A threonine in a surface loop of GhoS, an endoribonuclease from Salmonella enterica, sat at the centre of the site chosen for this nanobody. Beside it lay a methionine, and beyond that a helix offering both greasy and charged side chains.

Target sequence: MNINTYIITFNDISNLPVKTAVLDAVLLPEGFSKIIADSYGIPRQLPLGSYAVINTMSKSGTERMIKFVCSKNLSIEPEFKTTLRDDYIF

Starting nanobody: QVQLQESGGGLVQAGGSLRLSCAASRSISSFNSMNWYRQPPGMQRELVATIDMYGITDYADSVKGRFTISRDRARNTVYLQMNSLKPEDTGVYYCNAIRFNAAGNRIYEYWGQGTQVTVSS

Predicted complex (target, then binder):
């Protein structure tokens, strides 16, 4: 089973042309979450501007998906960092 | 309840092509991704191709450039076009759909029964 969990962290959240509430309103219905279990199964609240997503794609595939969502739904091209959950420092 | 039905498998000579279909019993727009896995003889099931709800695709290195995943949302069907087939592509091909609620960290998976693909040299 090739299901991966990625943590997406948007850079410079205060400089985004949209409010974080707008980002939430687009991303959360698309299956992103602000809470994710760590590699030990403990639920963790992610910092503002970070989201978890679960999919079957590579890191590069996931980054293409994020760019698409932001461009098509928000008309923005933000900078972000994609980290496998197991590599993410909570 | 979601049912997935694969079709299009069979026997083909190396270098040939096959197109697999996976019909879903509900809208494929309701899944976060739809996937093709294969299980070669005596080996573990492996991911071959994925298409997400936005139409973004990704492939195993062993099939890149030869296989194409696509969908027809009107027919609730996902396809795998397999070109330039090799004997090592032999195996049972499974359709898989994933829906998740990341807030609860829950994953719902659905599997088809599989369709046999045999590539002769």

The structures here were computed, as was every verdict on whether binding rose or fell, and nothing was measured. Residues are numbered sequentially along each chain, not by an antibody scheme.

That threonine was the target's T56. The nanobody's CDR1 and CDR2 loops met it, CDR2 continued over the helix, and CDR3 reached toward neighbouring strands. A script chose the nanobody replacements, building each mutant on the best design so far.

## An acid and a ring in CDR2

In D52E+Y54F, the original aspartate had rested on target M57. The tyrosine had hydrogen-bonded to target E30 and packed against E30, M65, F68 and V69. The predicted outcome, compared with the starting design, was a loss. No reliable pose emerged. Phenylalanine lacks the hydroxyl that bonded to E30, a plausible cost, though the longer acid may also have mattered.

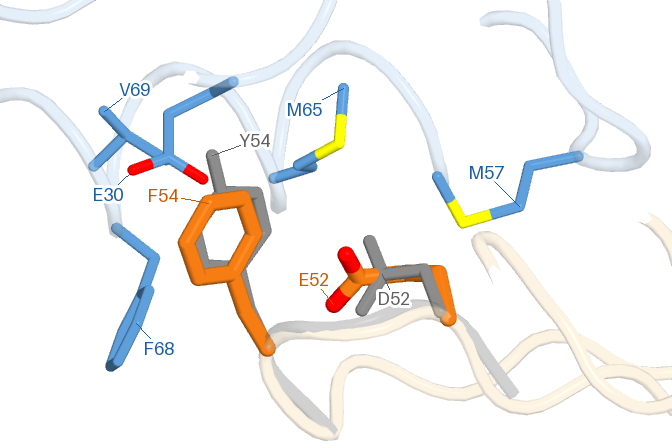
Y54F and D52E near target E30, M57, M65, F68 and V69, with old side chains gray, new ones orange and target residues blue. Throughout, dashed lines are the polar contacts of just the one model drawn; some don't hold up in repeat predictions, and the text doesn't count them.

## Across CDR2 and CDR3

D58W+A102S+N105F replaced an aspartate that lay against target M57, hydrogen-bonded to S58 and formed a salt bridge with R64. The alanine's backbone had bonded to target S33, and the asparagine had touched target I36. There was reason to expect much weaker binding. The placement was uncertain, but tryptophan could not have supplied the charge that paired with R64.

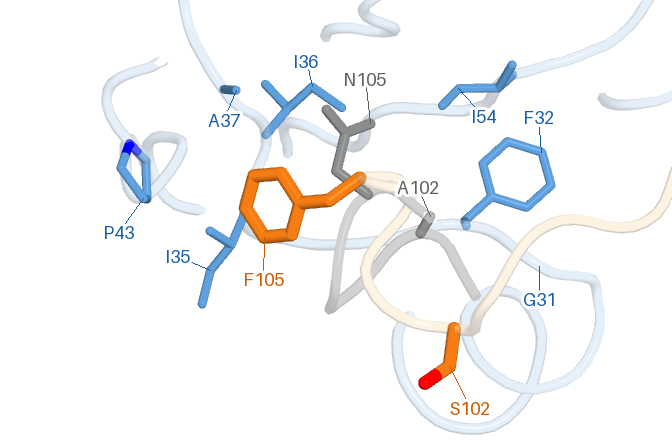
N105F and A102S near target I35, I36, A37 and I54.

## Two new charges

M53K+N105D changed a methionine that grazed target E30 and the asparagine resting on target I36. Our model estimated that the pair boosted binding. The new lysine formed a salt bridge with E30, while the aspartate had no steady contact yet. Charge pairing is the likeliest explanation, although neither replacement was tested alone. Both were carried forward.

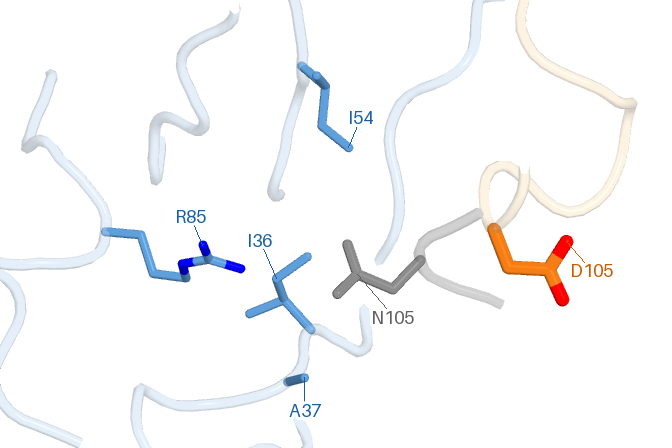
N105D near target I36, A37, I54 and R85.

## Hydroxyls and a charge reversal

S33V+T50N+D58R altered a serine and a threonine that both hydrogen-bonded to target T56, along with the aspartate paired with target R64. Predicted affinity worsened sharply, and the complex could not be placed with confidence. Valine cannot make a side-chain hydrogen bond, and arginine would face another positive charge, so either could have contributed.

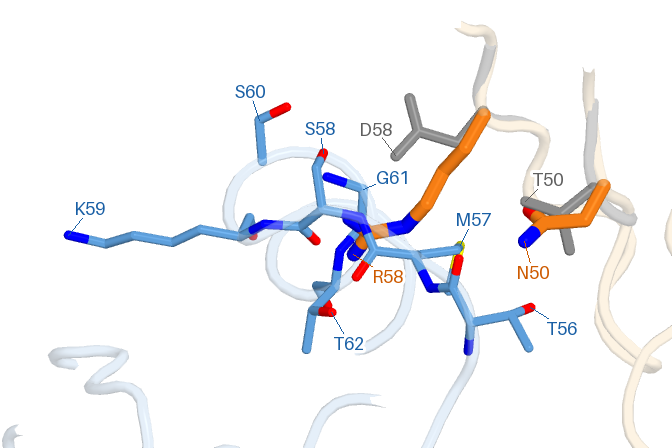
D58R and T50N near target T56, M57 and S58, with the mutant laid onto the earlier pose.

## Leucine at position 35

In N35L+R99K+E109Q, the asparagine had hydrogen-bonded to target T56, the arginine had no steady partner, and the glutamate had touched target M1. Against the best design so far, the computed outcome was a gain. Leucine packed on T56, glutamine stayed against M1, and lysine made no lasting contact. The nanobody's T50 also stopped packing on T56. These contacts do not explain the gain, but all three replacements were kept.

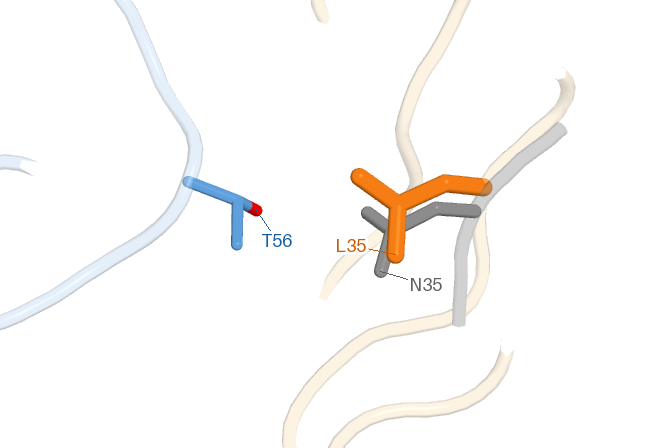
N35L beside target T56.

## Glycine and an amide

N32G+D52N changed an asparagine with no steady target contact and an aspartate that now only brushed target M57 and M65. Binding was expected to be far weaker. The contacts stayed essentially the same and offer no explanation. The aspartate's charge might have helped organize CDR2, but that is conjecture.

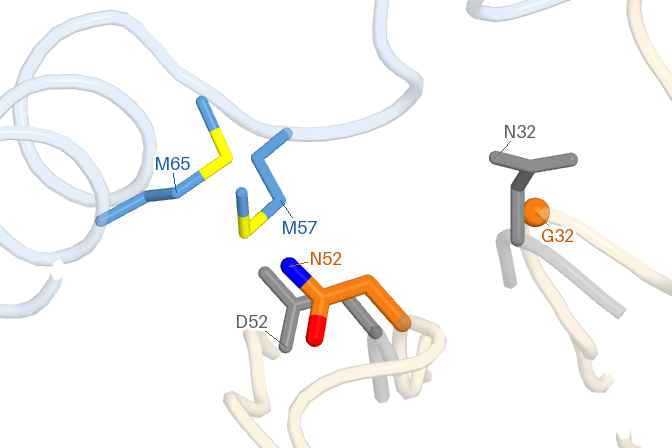
D52N and N32G, shown with target M57 and M65.

## Smaller side chains

S33G+Y54A trimmed the serine bonded to target T56 and the tyrosine spanning target E30, M65, F68 and V69. The model estimated greatly diminished binding and found no convincing pose. Removing both hydroxyls and the ring probably left hydrogen-bond partners unmet and the greasy patch uncovered.

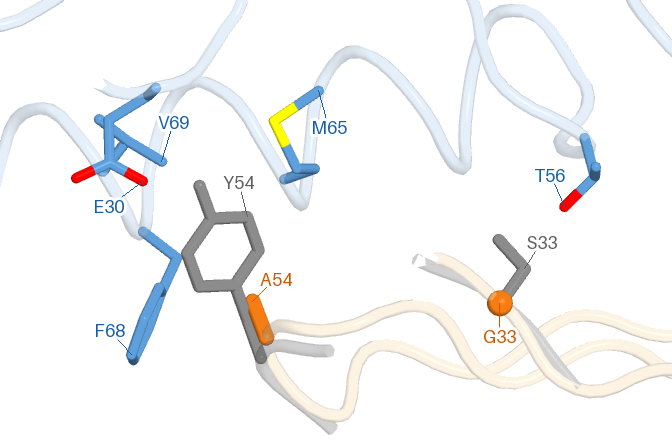
Y54A and S33G near target E30, T56, M65 and F68, with the mutant laid onto the earlier pose.

## A serine and two methionines

L35S+D58M+Q109M replaced the leucine on target T56, the aspartate holding target S58 and R64, and the glutamine on target M1. Predicted affinity fell steeply, with no dependable structure. Methionine can pack, but it could not reproduce the aspartate's polar bonds, which may account for part of the drop.

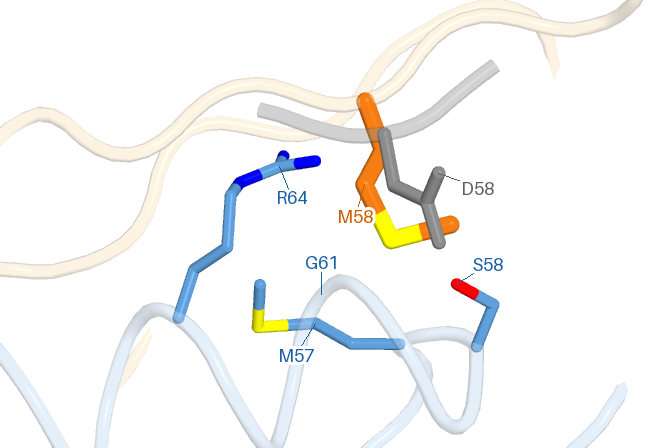
D58M near target M57, S58, G61 and R64.

## Two phenylalanines

In D52F+Y54F+T57Q, the aspartate had skimmed target M57 and M65, the tyrosine had bonded to target E30, and the threonine had bonded to target R64 through its backbone. The predicted result was a large loss, and the pose was unresolved. The tyrosine hydroxyl was missing again, and a bulky ring at 52 may have crowded the loop.

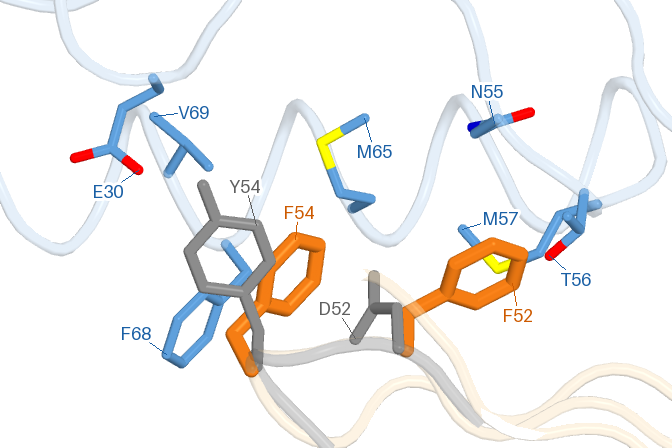
Y54F and D52F near target E30, M57, M65 and F68, with the mutant laid onto the earlier pose.

## Around the target threonine

S33V+L35D+D52N changed the serine and leucine contacting target T56, plus the aspartate near target M57. There were grounds to expect far weaker binding. Valine only grazed target N55 and T56, although the new aspartate bonded to T56 and the asparagine packed on M57. The nanobody's L47 and T50 also gained packing. Losing the serine's bond and enclosing a charge at 35 may have outweighed those additions.

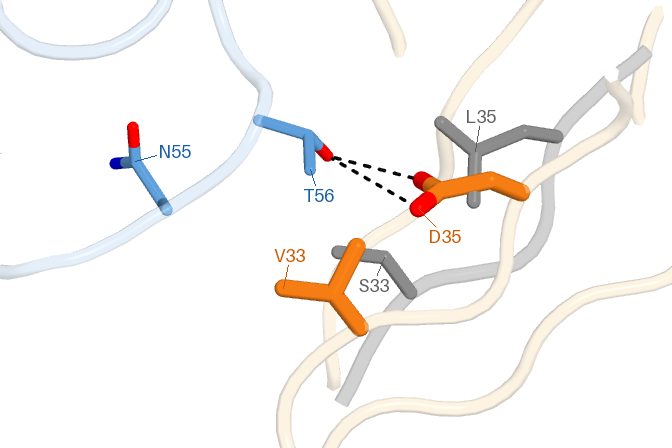
S33V and L35D near target N55 and T56.

## One tyrosine in, one out

L35Y+Y54L+T57E replaced the leucine against target T56, the tyrosine between target E30 and the greasy patch, and the threonine whose backbone met target R64. Our model estimated much poorer binding and gave no trustworthy pose. Leucine at 54 could not bond to E30, and tyrosine may have been too large for position 35.

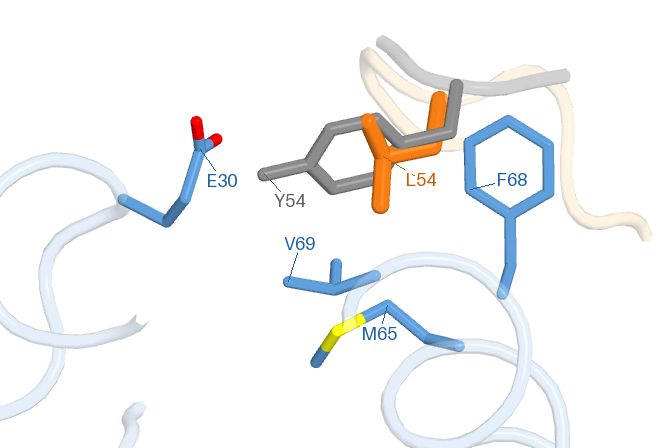
Y54L near target E30, M65, F68 and V69, with the mutant laid onto the earlier pose.

## Histidine and asparagine

S33H+D58N changed the serine bonded to target T56 and the aspartate bonded to target S58 and R64. Computed affinity worsened greatly, and no pose was secure. Asparagine keeps aspartate's shape without its charge, so the lost salt bridge is a suspect, as is histidine's bulk beside T56.

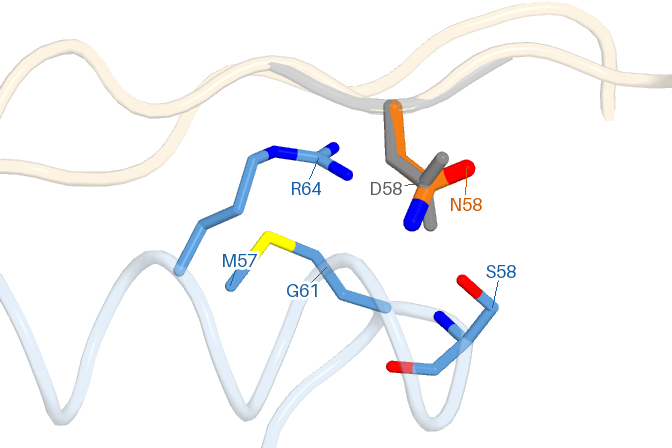
D58N near target M57, S58, G61 and R64, with the mutant laid onto the earlier pose.

## Positions 32, 35 and 104

In N32G+L35N+G104R, the original asparagine had no steady contact, the leucine packed on target T56, and the glycine just reached target I54. Relative to the best design so far, the predicted outcome was a gain.

The restored N35 hydrogen-bonded to T56, while G32 and R104 had no steady partners. The nanobody's L47 shifted from target N2 to M1 and T56, its T50 gained M1, and its Q109 left M1. The hydrogen bond may have helped, but designs had now improved with either residue at 35, so the cause is unclear. All three replacements were carried forward.

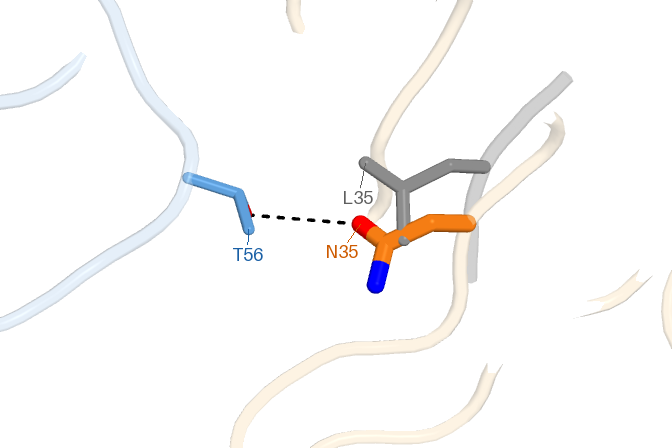
L35N beside target T56.

## Three positions along CDR2

D52L+Y54H+D58E replaced the aspartate on target M57, the tyrosine bonded to target E30, and the aspartate paired with target R64. Binding was expected to be weaker. Leucine packed on target M57 and M65, histidine kept the E30 bond but stopped packing against that residue, and glutamate kept the S58 and R64 bonds. The nanobody's L47 and T50 lost their recently gained contacts. The chemistry largely survived, so a subtly poorer fit is plausible.

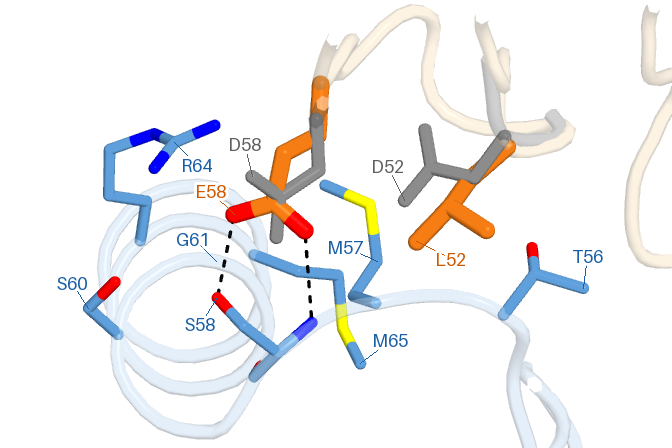
D58E and D52L near target M57, S58, R64 and M65.

## Moving the aromatic rings

K53Y+Y54N+F100R changed the lysine and tyrosine that both engaged target E30, and a phenylalanine lying on target I54 and N55. The model estimated a severe decline in binding, without a confident structure. Giving up the salt bridge and both original rings probably sacrificed polar and hydrophobic contact together.

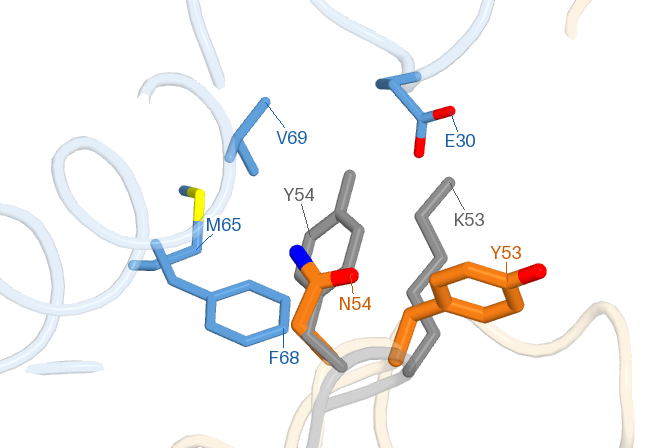
Y54N and K53Y near target E30, M65, F68 and V69, with the mutant laid onto the earlier pose.

## Arginine at position 56

I56R+F100V replaced an isoleucine nestled among target M57, R64, M65 and F68, and the phenylalanine on target I54 and N55. Predicted affinity worsened markedly, leaving the pose in doubt. Arginine would bring positive charge into greasy surroundings beside R64, while valine would cover less surface than the ring.

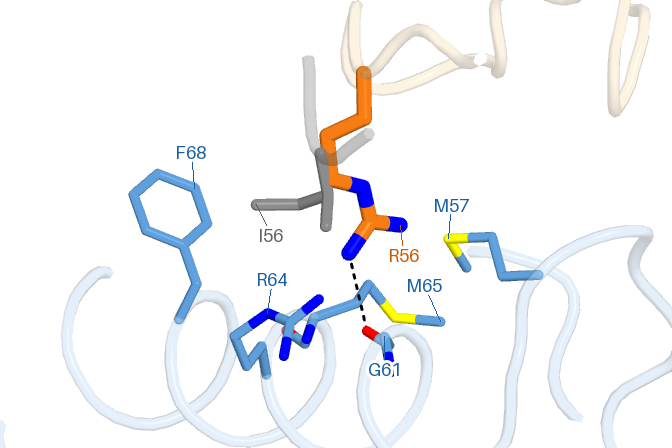
I56R near target M57, R64, M65 and F68.

## Lysine at position 56

I56K+Q109Y changed the same isoleucine and a glutamine that now barely reached target I3. The computed outcome was a heavy loss, again without a reliable pose. Two cations had now fared badly at 56 with different accompanying replacements, suggesting that this hollow disfavours positive charge.

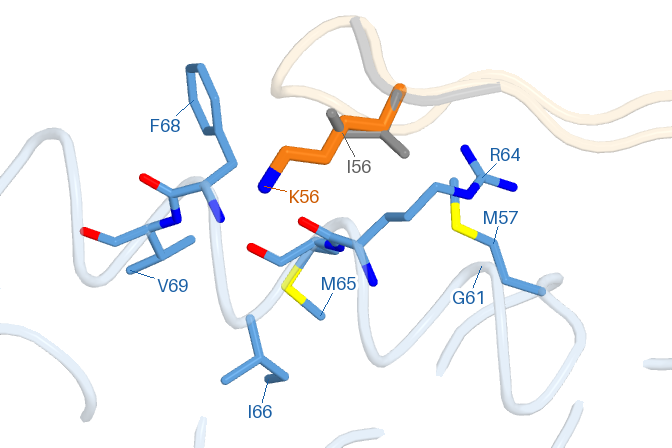
I56K near target M57, R64, M65 and F68, with the mutant laid onto the earlier pose.

## Two acids and a glycine

In S33D+T50G+D105E, the serine and threonine had bonded to target T56, with the threonine also packing on T56 and M1. The aspartate had by now settled against target A37 and paired with R85. There was reason to expect much weaker binding.

D33 bonded to the side chain and backbone of T56, and E105 kept the salt bridge while packing on target I36. Glycine made no steady contact, and the nanobody's L47 lost M1 and T56, though its W111 gained M1. The gap at 50 and a charge beside T56 are both plausible costs.

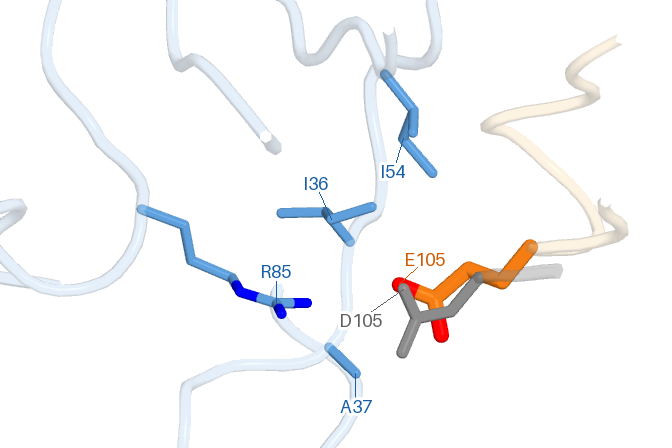
D105E near target I36, A37, I54 and R85.

## What the predictions favor

The best design overall came from N32G+L35N+G104R. It differed from the start by N32G+M53K+R99K+G104R+N105D+E109Q, had a confidently modelled interface, and was predicted to bind far better.

Final nanobody: QVQLQESGGGLVQAGGSLRLSCAASRSISSFGSMNWYRQPPGMQRELVATIDKYGITDYADSVKGRFTISRDRARNTVYLQMNSLKPEDTGVYYCNAIKFNAARDRIYQYWGQGTQVTVSS

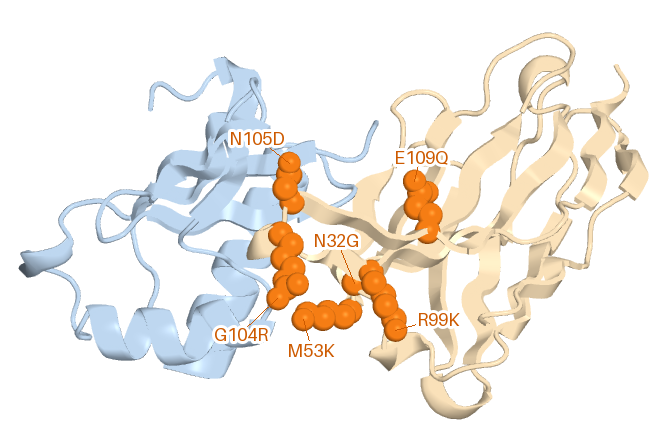
The final complex, with the target pale blue, the nanobody pale orange and side chains that differ from the start as orange spheres.

Every mutant combined replacements, so the lessons for single positions are inferences. Around target T56, the predictions favor small, neutral hydrogen-bonding side chains: the nanobody's S33, N35 and T50, with leucine also tolerated at 35. Over target M57, M65 and F68, they favor the nanobody's hydrophobic I56 and its Y54, whose ring packs while its hydroxyl reaches target E30. In CDR3, I98, F100 and I107 cover target I3 and I54.

Complementary charges complete the interface, with nanobody K53 facing target E30, D58 facing R64, and D105 facing R85. The predictions argue against removing the charge at 58, putting a cation at 56, or replacing S33 or Y54. They also favor leaving the nanobody's D52 alone, since every mutant that changed it fared worse despite its modest contacts.